Target, a gamma carbonic anhydrase family protein: MTIRMFKGKKPIIDPSAFIDETALIIGDVTIHREVSLWPFTVIRGDIEPIEIGAETNVQDHTVVHTDPGYPTRIGERVTIGHRCVIHGCTVEDEVIIGMGAVLLTGSRVRRRCIIGAGAVVREGQEIPEGSIAVGVPAKIVRTVTEKDVERILDNAKSYLELARRHFGKR

Starting design, a 75-residue minibinder: SGFVPDEADARRVYRRLLAAIQRFDPSLKLTPEERAEIVANALAQSVEIGAPYDDEQLDRFLKVRLDSERARKAR

Computed backbone of the complex, before any changes:
């Protein structure tokens, strides 16, 4: 992993985090326990802070950035699929962000949502708790069921186990 | 030119750890070995970055570590 400070702001990374050697972490970034950052992820906290909660996985080629006045906060047990853009927004606990999704400045994805692959959550758009939203722009198509919640939790757990196999202390 | 922590750096981190425990979770019991590991983690990460954390950033680091220890002990 490459860790850089920016204008005195230093990343804070829990030692239990699983961070690929190609990941790049810059500036005011807090990475909590057992977060996994997969190959070529970029987490750049050079404008506003970024916080990534425990047991969240941030998959390959995802970019996390911010805008003035809009820090990025990602909760616990979140799955962020491959090649996402997470930009100046809030993602609450136990959410799935489908691969290729774009979350724009000021958006908020509430707890236990599923955002479809390739969806665009617009600037300032809120996705209420327990929603499944898809498309460009993202539209709510239904509410999550207990089975969907199990899928969310199982996905986070599976990635945690996979991270231990890839990055675990030998 | 990297950062090479000395005994004073370790003592500073330890003092702030003791204060952090009282402020954030006074019920959390840590062994001397666990406290030493947290101090070592903070120093090691400052070496990797090439500079010591200021007080605010150190306190944030210590809170992250204390939350992690609490989660581990709850398992």
């Amino acid at each position: 992993m490459t860790i850089r400070m920016f204008k005195g702001k230093k990343p804070i990374i829990d030692p239990s985090a699983f961070i690929d050697e190609t990941a790049l972490i810059i500036g005011d970034v807090t990475i909590h326990r057992e977060v996994s950052l997969w190959p070529f992820t970029v987490i750049r906290g050079d404008i506003e802070p970024i916080e990534i909660g425990a047991e969240t996985n941030v998959q390959d080629h995802t970019v996390v950035h911010t805008d003035p006045g809009y820090p990025t906060r990602i909760g616990e047990r979140v799955t962020i699929g491959h090649r996402c853009v997470i930009h100046g927004c809030t993602v609450e606990d136990e959410v799935i962000i489908g691969m290729g999704a774009v979350l724009l400045t000021g958006s908020r994805v509430r707890r236990r949502c599923i955002i479809g692959a390739g969806a665009v959550v617009r600037e300032g758009q809120e996705i209420p708790e327990g929603s499944i939203a898809v498309g460009v722009p993202a539209k709510i198509v239904r509410t999550v069921t207990e089975k969907d919640v199990e899928r969310i939790l199982d996905n986070a757990k599976s990635y945690l186990e996979l991270a231990r196999r890839h990055f675990g202390k030998r | 030119s990297g950062f090479v922590p000395d005994e004073a750096d370790a003592r500073r981190v330890y003092r702030r750890l003791l204060a952090a425990i009282q402020r954030f979770d006074p019920s959390l019991k840590l062994t001397p070995e666990e406290r030493a590991e947290i101090v070592a983690n903070a120093l090691a990460q400052s070496v990797e970055i090439g500079a010591p954390y200021d007080d605010e950033q150190l306190d944030r680091f210590l809170k992250v570590r204390l939350d992690s220890e609490r989660a581990r002990k709850a398992r």

The site lies near the target's N-terminus, mainly along the loop from Gly8 to Pro15 and the neighbouring stretch from Asp28 to Glu34. The binder meets it with its second and third helices and the loop between them. All structures and outcomes here are computed, with no binding measurement behind them.

The first candidate swaps Gln57 to Glu, and predicted target binding is enhanced. On the binder's third helix, Gln57 hydrogen-bonds to the target's Lys10 and Gly8 backbone. Glu57 concentrates on Lys10, with a salt bridge, packing and a backbone hydrogen bond. That charge pairing probably outweighs the loss of the salt bridge between binder Arg65 and target Asp14. This becomes the working design.

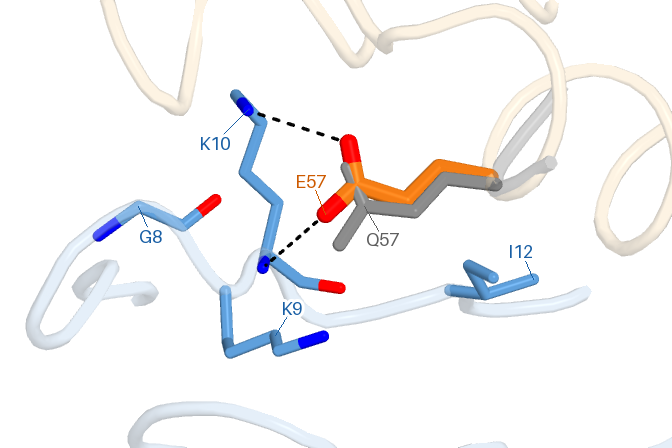
Gln57 to Glu near target Gly8, Lys9, Lys10 and Ile12, with the old side chain gray, the new one orange and target residues blue. Only one of the repeated predictions is pictured each time, with dashes for its possible hydrogen bonds; the discussion ignores those that don't recur across predictions.

Under Arg65 to Phe, the modelled interface becomes weaker. Both side chains rest against target Pro15 from the third helix, so the ring finds no new partner. Meanwhile binder Glu57 loses its packing and backbone hydrogen bond with target Lys10, and binder Tyr53 leaves target Ile12, suggesting a small shift in the pose. Arg65 stays.

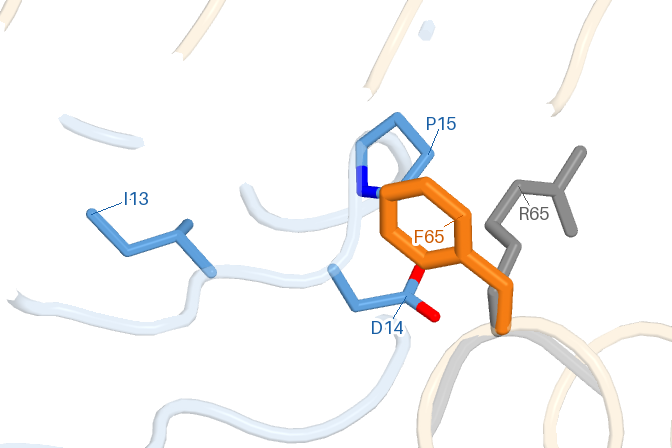
Arg65 to Phe beside target Ile13, Asp14 and Pro15.

Swapping Val64 to Phe lowers predicted affinity sharply. Valine, on the third helix, fits against target Asp14 and His32; with phenylalanine, the binder cannot be placed reliably. The space is probably too tight for a ring, and valine is kept.

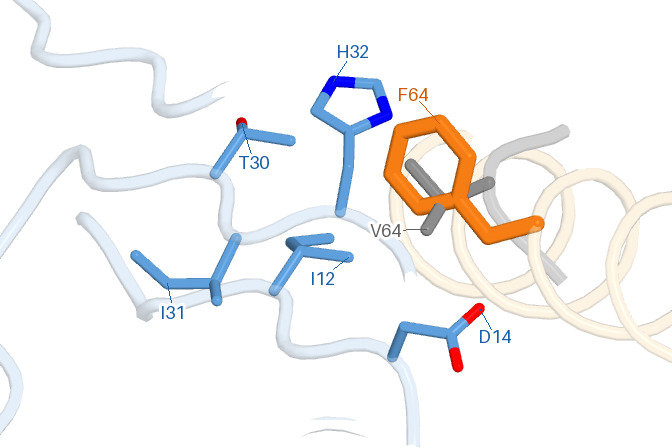
Val64 to Phe among target Ile12, Asp14, Thr30, Ile31 and His32.

Following Tyr53 to Lys, the binder is expected to hold the target far less tightly. From the connecting loop, tyrosine lies against target Lys10 and Ile12 and hydrogen-bonds to the Pro11 backbone. The variant has no dependable pose. Losing the ring and placing a positive charge near Lys10 could both contribute, and the swap is dropped.

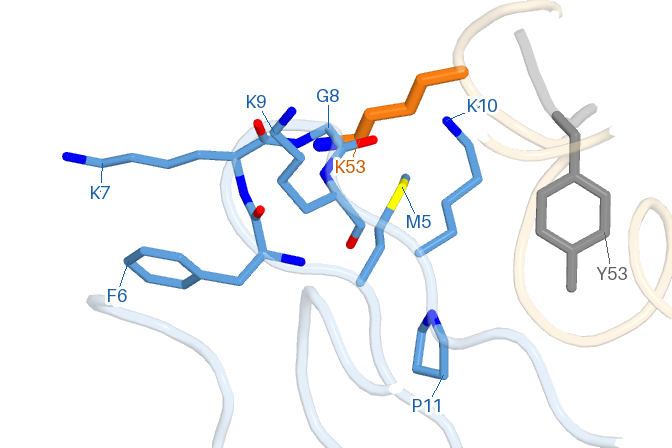
Tyr53 to Lys, overlaid on the earlier design's pose, with target Met5 through Pro11.

With Val47 to Ala and Phe61 to His together, the computed interaction gains strength over the working design. Position 47, on the second helix, has no lasting target contact with either residue. On the third helix, histidine packs against target Ile12 just as phenylalanine does. The contacts do not explain the gain, and neither swap can claim it alone. Both carry forward.

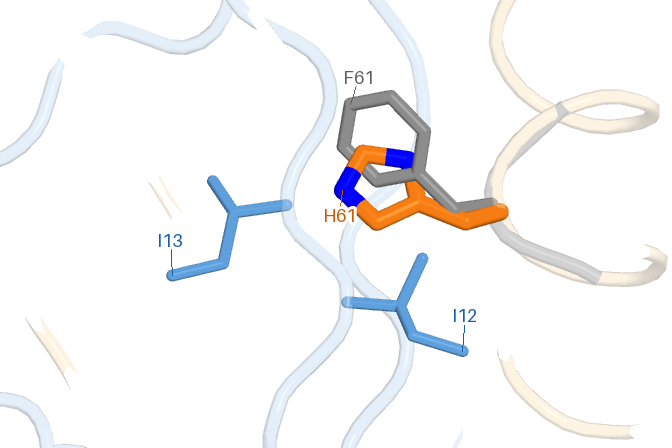
Phe61 to His beside target Ile12 and Ile13.

The next candidate combines Glu48 to Ala with Tyr53 to Gln, and predicted binding is greatly diminished. Glu48, on the second helix, only grazes target Met1 and Ile3, whereas Tyr53 engages Lys10 and Pro11. No trustworthy complex emerges, so neither swap is kept. The tyrosine's loss is the likelier cause, given the result with lysine, although this pair does not isolate it.

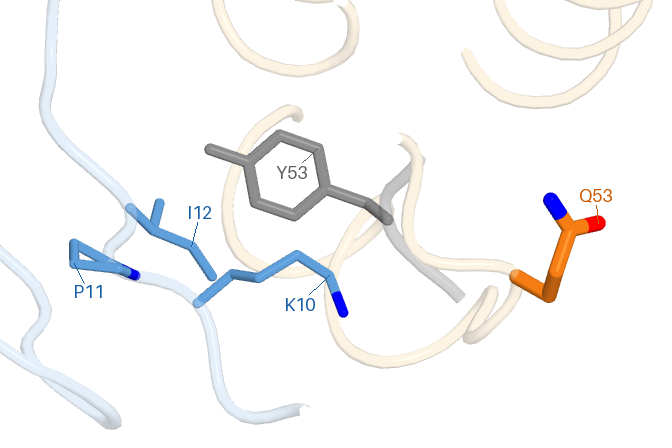
Tyr53 to Gln, overlaid on the earlier design's pose, with target Lys10, Pro11 and Ile12.

Under Arg60 to Asn and Val64 to His, the predicted interface becomes much weaker. Arg60 reaches from the third helix across target Ile12 and forms a salt bridge with Asp28, while Val64 touches target His32. The variant's placement is uncertain. Asparagine lacks arginine's reach and charge, and histidine may crowd position 64, so either could be responsible. Both are dropped.

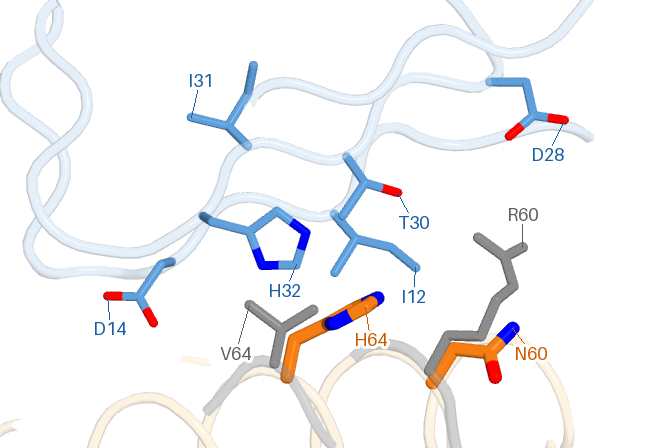
Arg60 to Asn and Val64 to His, with target Ile12, Asp14, Asp28, Thr30, Ile31 and His32.

Shortening Glu57 to Asp cuts predicted affinity steeply. The salt bridge moves from target Lys10 to Lys9, and binder Arg60 now sits close to the like charge of Lys9. Negative charge alone is evidently insufficient: glutamate's extra methylene seems necessary to reach Lys10 in this pose. Glu57 remains.

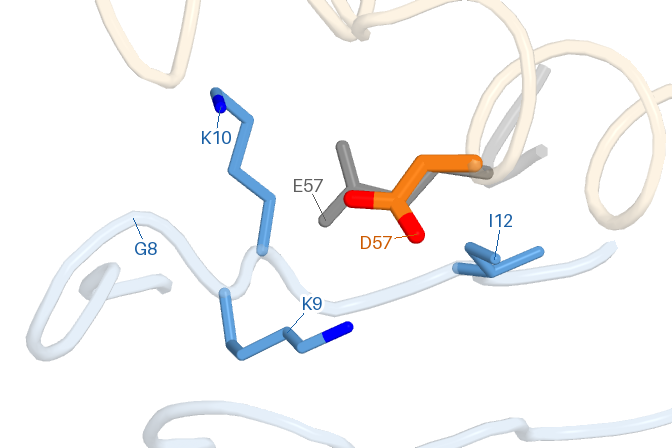
Glu57 to Asp near target Gly8, Lys9, Lys10 and Ile12.

Following Asn41 to Asp and Glu57 to Lys, the binder is predicted to bind far less tightly, and its position on the target is unresolved. Lysine replaces the salt-bridge partner of target Lys10 with a like charge, a plausible source of repulsion. However, Asn41 on the second helix rests on target Pro15, and adding charge there may also cost something. Neither swap survives.

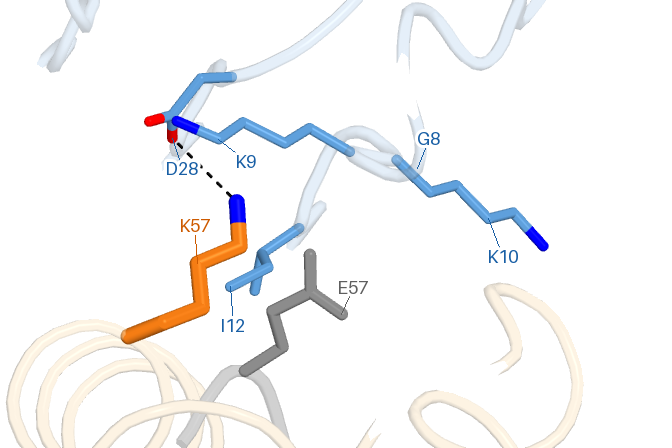
Glu57 to Lys with target Gly8, Lys9, Lys10, Ile12 and Asp28.

The Glu48 to Gln variant keeps roughly the predicted strength of the working design. Glutamate brushes target Met1 and Ile3, while glutamine settles against Ile3. The charge appears to matter little at this edge of the site, and the working design is unchanged.

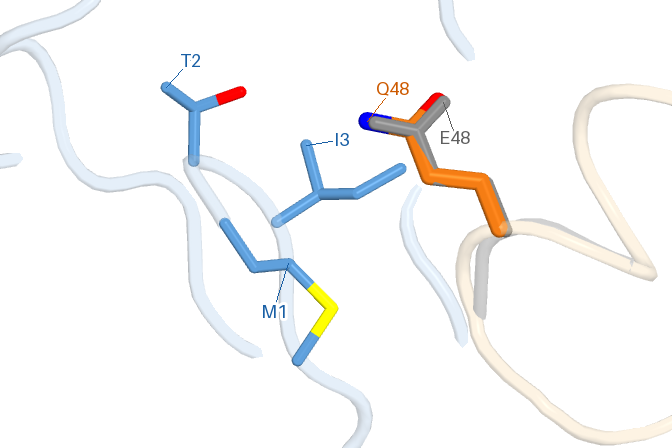
Glu48 to Gln beside target Met1, Thr2 and Ile3.

Pairing Ala51 to Gly with His61 to Phe leaves predicted binding diminished. Alanine in the connecting loop packs against target Met5 and Lys10, which glycine hardly reaches. Position 61 stays on target Ile12 with either ring. Losing the methyl group and loosening the loop could explain the drop, but the phenylalanine may share responsibility. Ala51 and His61 stay.

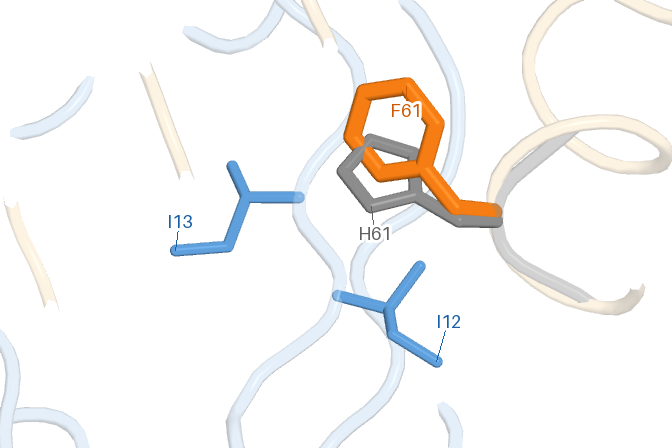
His61 to Phe beside target Ile12 and Ile13.

Under Arg60 to Lys, the modelled interface becomes neither stronger nor weaker. Lysine keeps the packing on target Ile12, adds packing and a hydrogen bond with Thr30, and forms its salt bridge with Glu51 in place of Asp28. This looks like an even trade between two long, positive side chains, and the working design retains arginine.

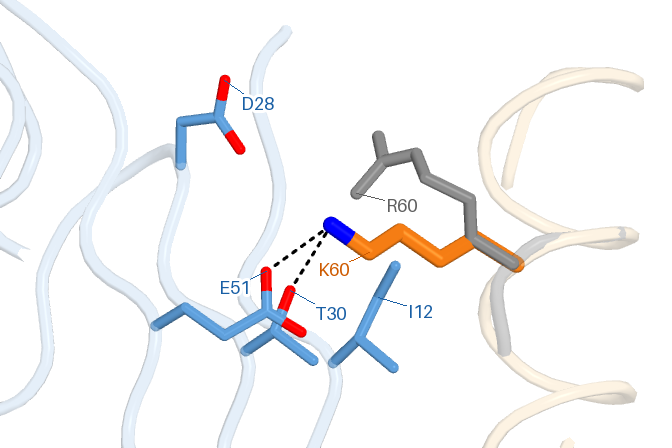
Arg60 to Lys among target Ile12, Asp28, Thr30 and Glu51.

Reverting Glu57 to Gln and His61 to Phe lowers predicted affinity. Glutamine recovers its hydrogen bonds to target Gly8 and Lys10 but cannot form the salt bridge, and position 61 still touches target Ile12. Binder Arg65 pairs with target Asp14 again, apparently without making up the difference. This agrees with the earlier gain from Glu57 and leaves the role of His61 open. Neither reversion is kept.

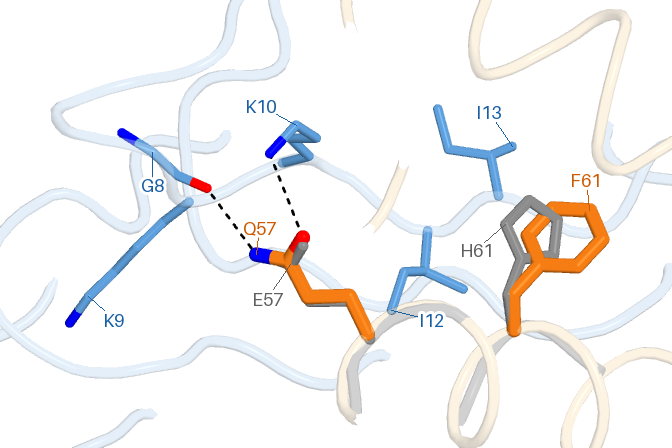
Glu57 to Gln and His61 to Phe, with target Gly8, Lys9, Lys10, Ile12 and Ile13.

Following Arg60 to Lys and Asp67 to Glu, the binder is expected to bind more tightly. Lys60 again engages target Ile12, Thr30 and Glu51. Further along the third helix, the longer Glu67 hydrogen-bonds to target His32, replacing aspartate's salt bridge with Arg33. Since Lys60 alone makes little difference, the gain points to Glu67, at least in the company of that lysine. Both enter the working design.

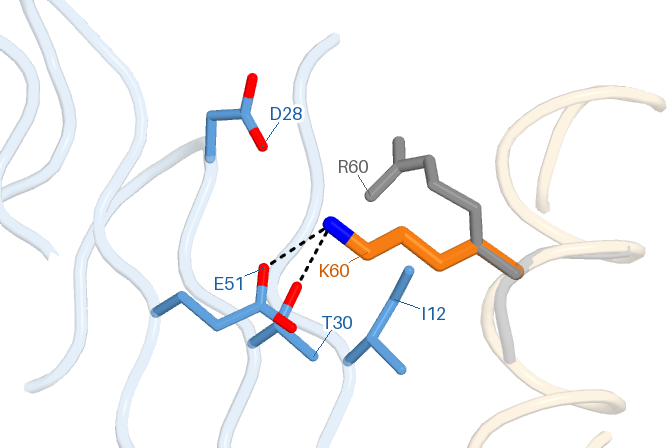
Arg60 to Lys with target Ile12, Asp28, Thr30 and Glu51.

With Gln45 to Ile and Arg75 to Ala, the computed interaction loses a great deal of strength. From the second helix, Gln45 packs on target Ile13 and hydrogen-bonds to its backbone; isoleucine cannot make that bond and only skims Ile3 and Ile13. Ala75 removes a like charge near target Arg164 but makes no stable contact. Binder Pro52 and Glu67 also lose their hydrogen bonds to target Lys10 and His32. Losing the glutamine is the more plausible cause, though it is not tested alone. Both swaps are dropped.

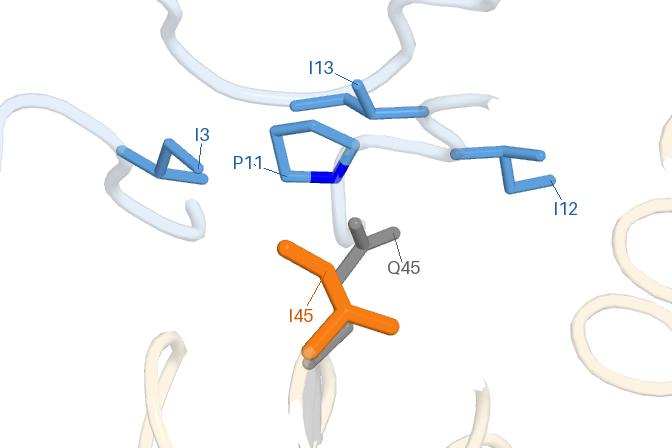
Gln45 to Ile near target Ile3, Pro11, Ile12 and Ile13.

Glu48 to Gln is tried on the updated working design, and predicted binding is essentially preserved. Both side chains make only glancing contact with target Met1 and Ile3, again suggesting a peripheral position. Glu48 stays.

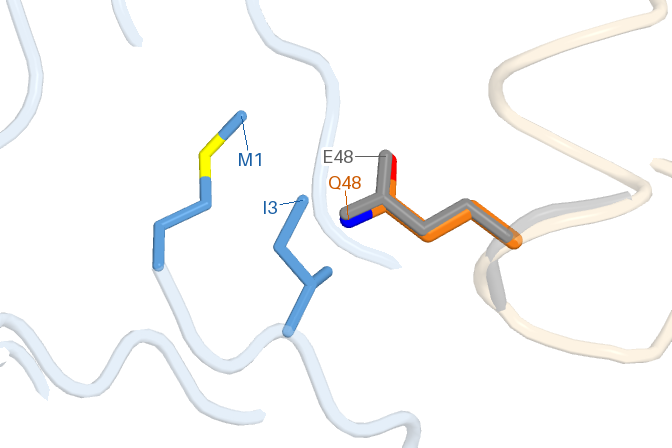
Glu48 to Gln beside target Met1 and Ile3.

The best design overall carries Val47 to Ala, Gln57 to Glu, Arg60 to Lys, Phe61 to His and Asp67 to Glu. It is predicted to bind far better than the start, with a confidently modelled interface.

Final design: SGFVPDEADARRVYRRLLAAIQRFDPSLKLTPEERAEIVANALAQSAEIGAPYDDEELDKHLKVRLESERARKAR

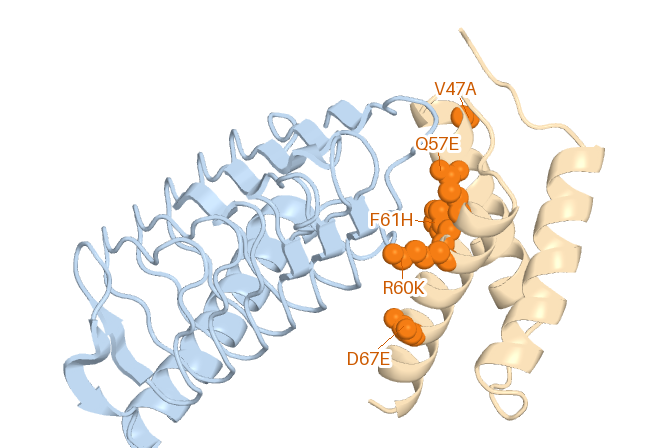
The whole final complex, with the target pale blue, the binder pale orange and side chains that differ from the start as orange spheres.

The predictions favor a binder that grips the target's Lys10 to Ile13 stretch through both side chains and backbone. Around target Lys10, that means glutamate at binder position 57, tyrosine at 53, the backbone hydrogen bond from Pro52, and probably alanine at 51. Glutamine at 45 appears valuable for reaching the target's Ile13 backbone.

On the binder's third helix, the predictions favor a long, positive residue at 60, lying across target Ile12 toward an acidic partner. Compact valine at 64 and glutamate at 67 suit target His32, and arginine is preferred to phenylalanine at 65. Histidine at 61 is a reasonable choice, though its benefit is never separated from other swaps. Position 48 accepts glutamate or glutamine.

The changes to avoid, by these predictions, are a shorter acid or a positive charge at 57, a bulky ring at 64, and removal of the tyrosine at 53.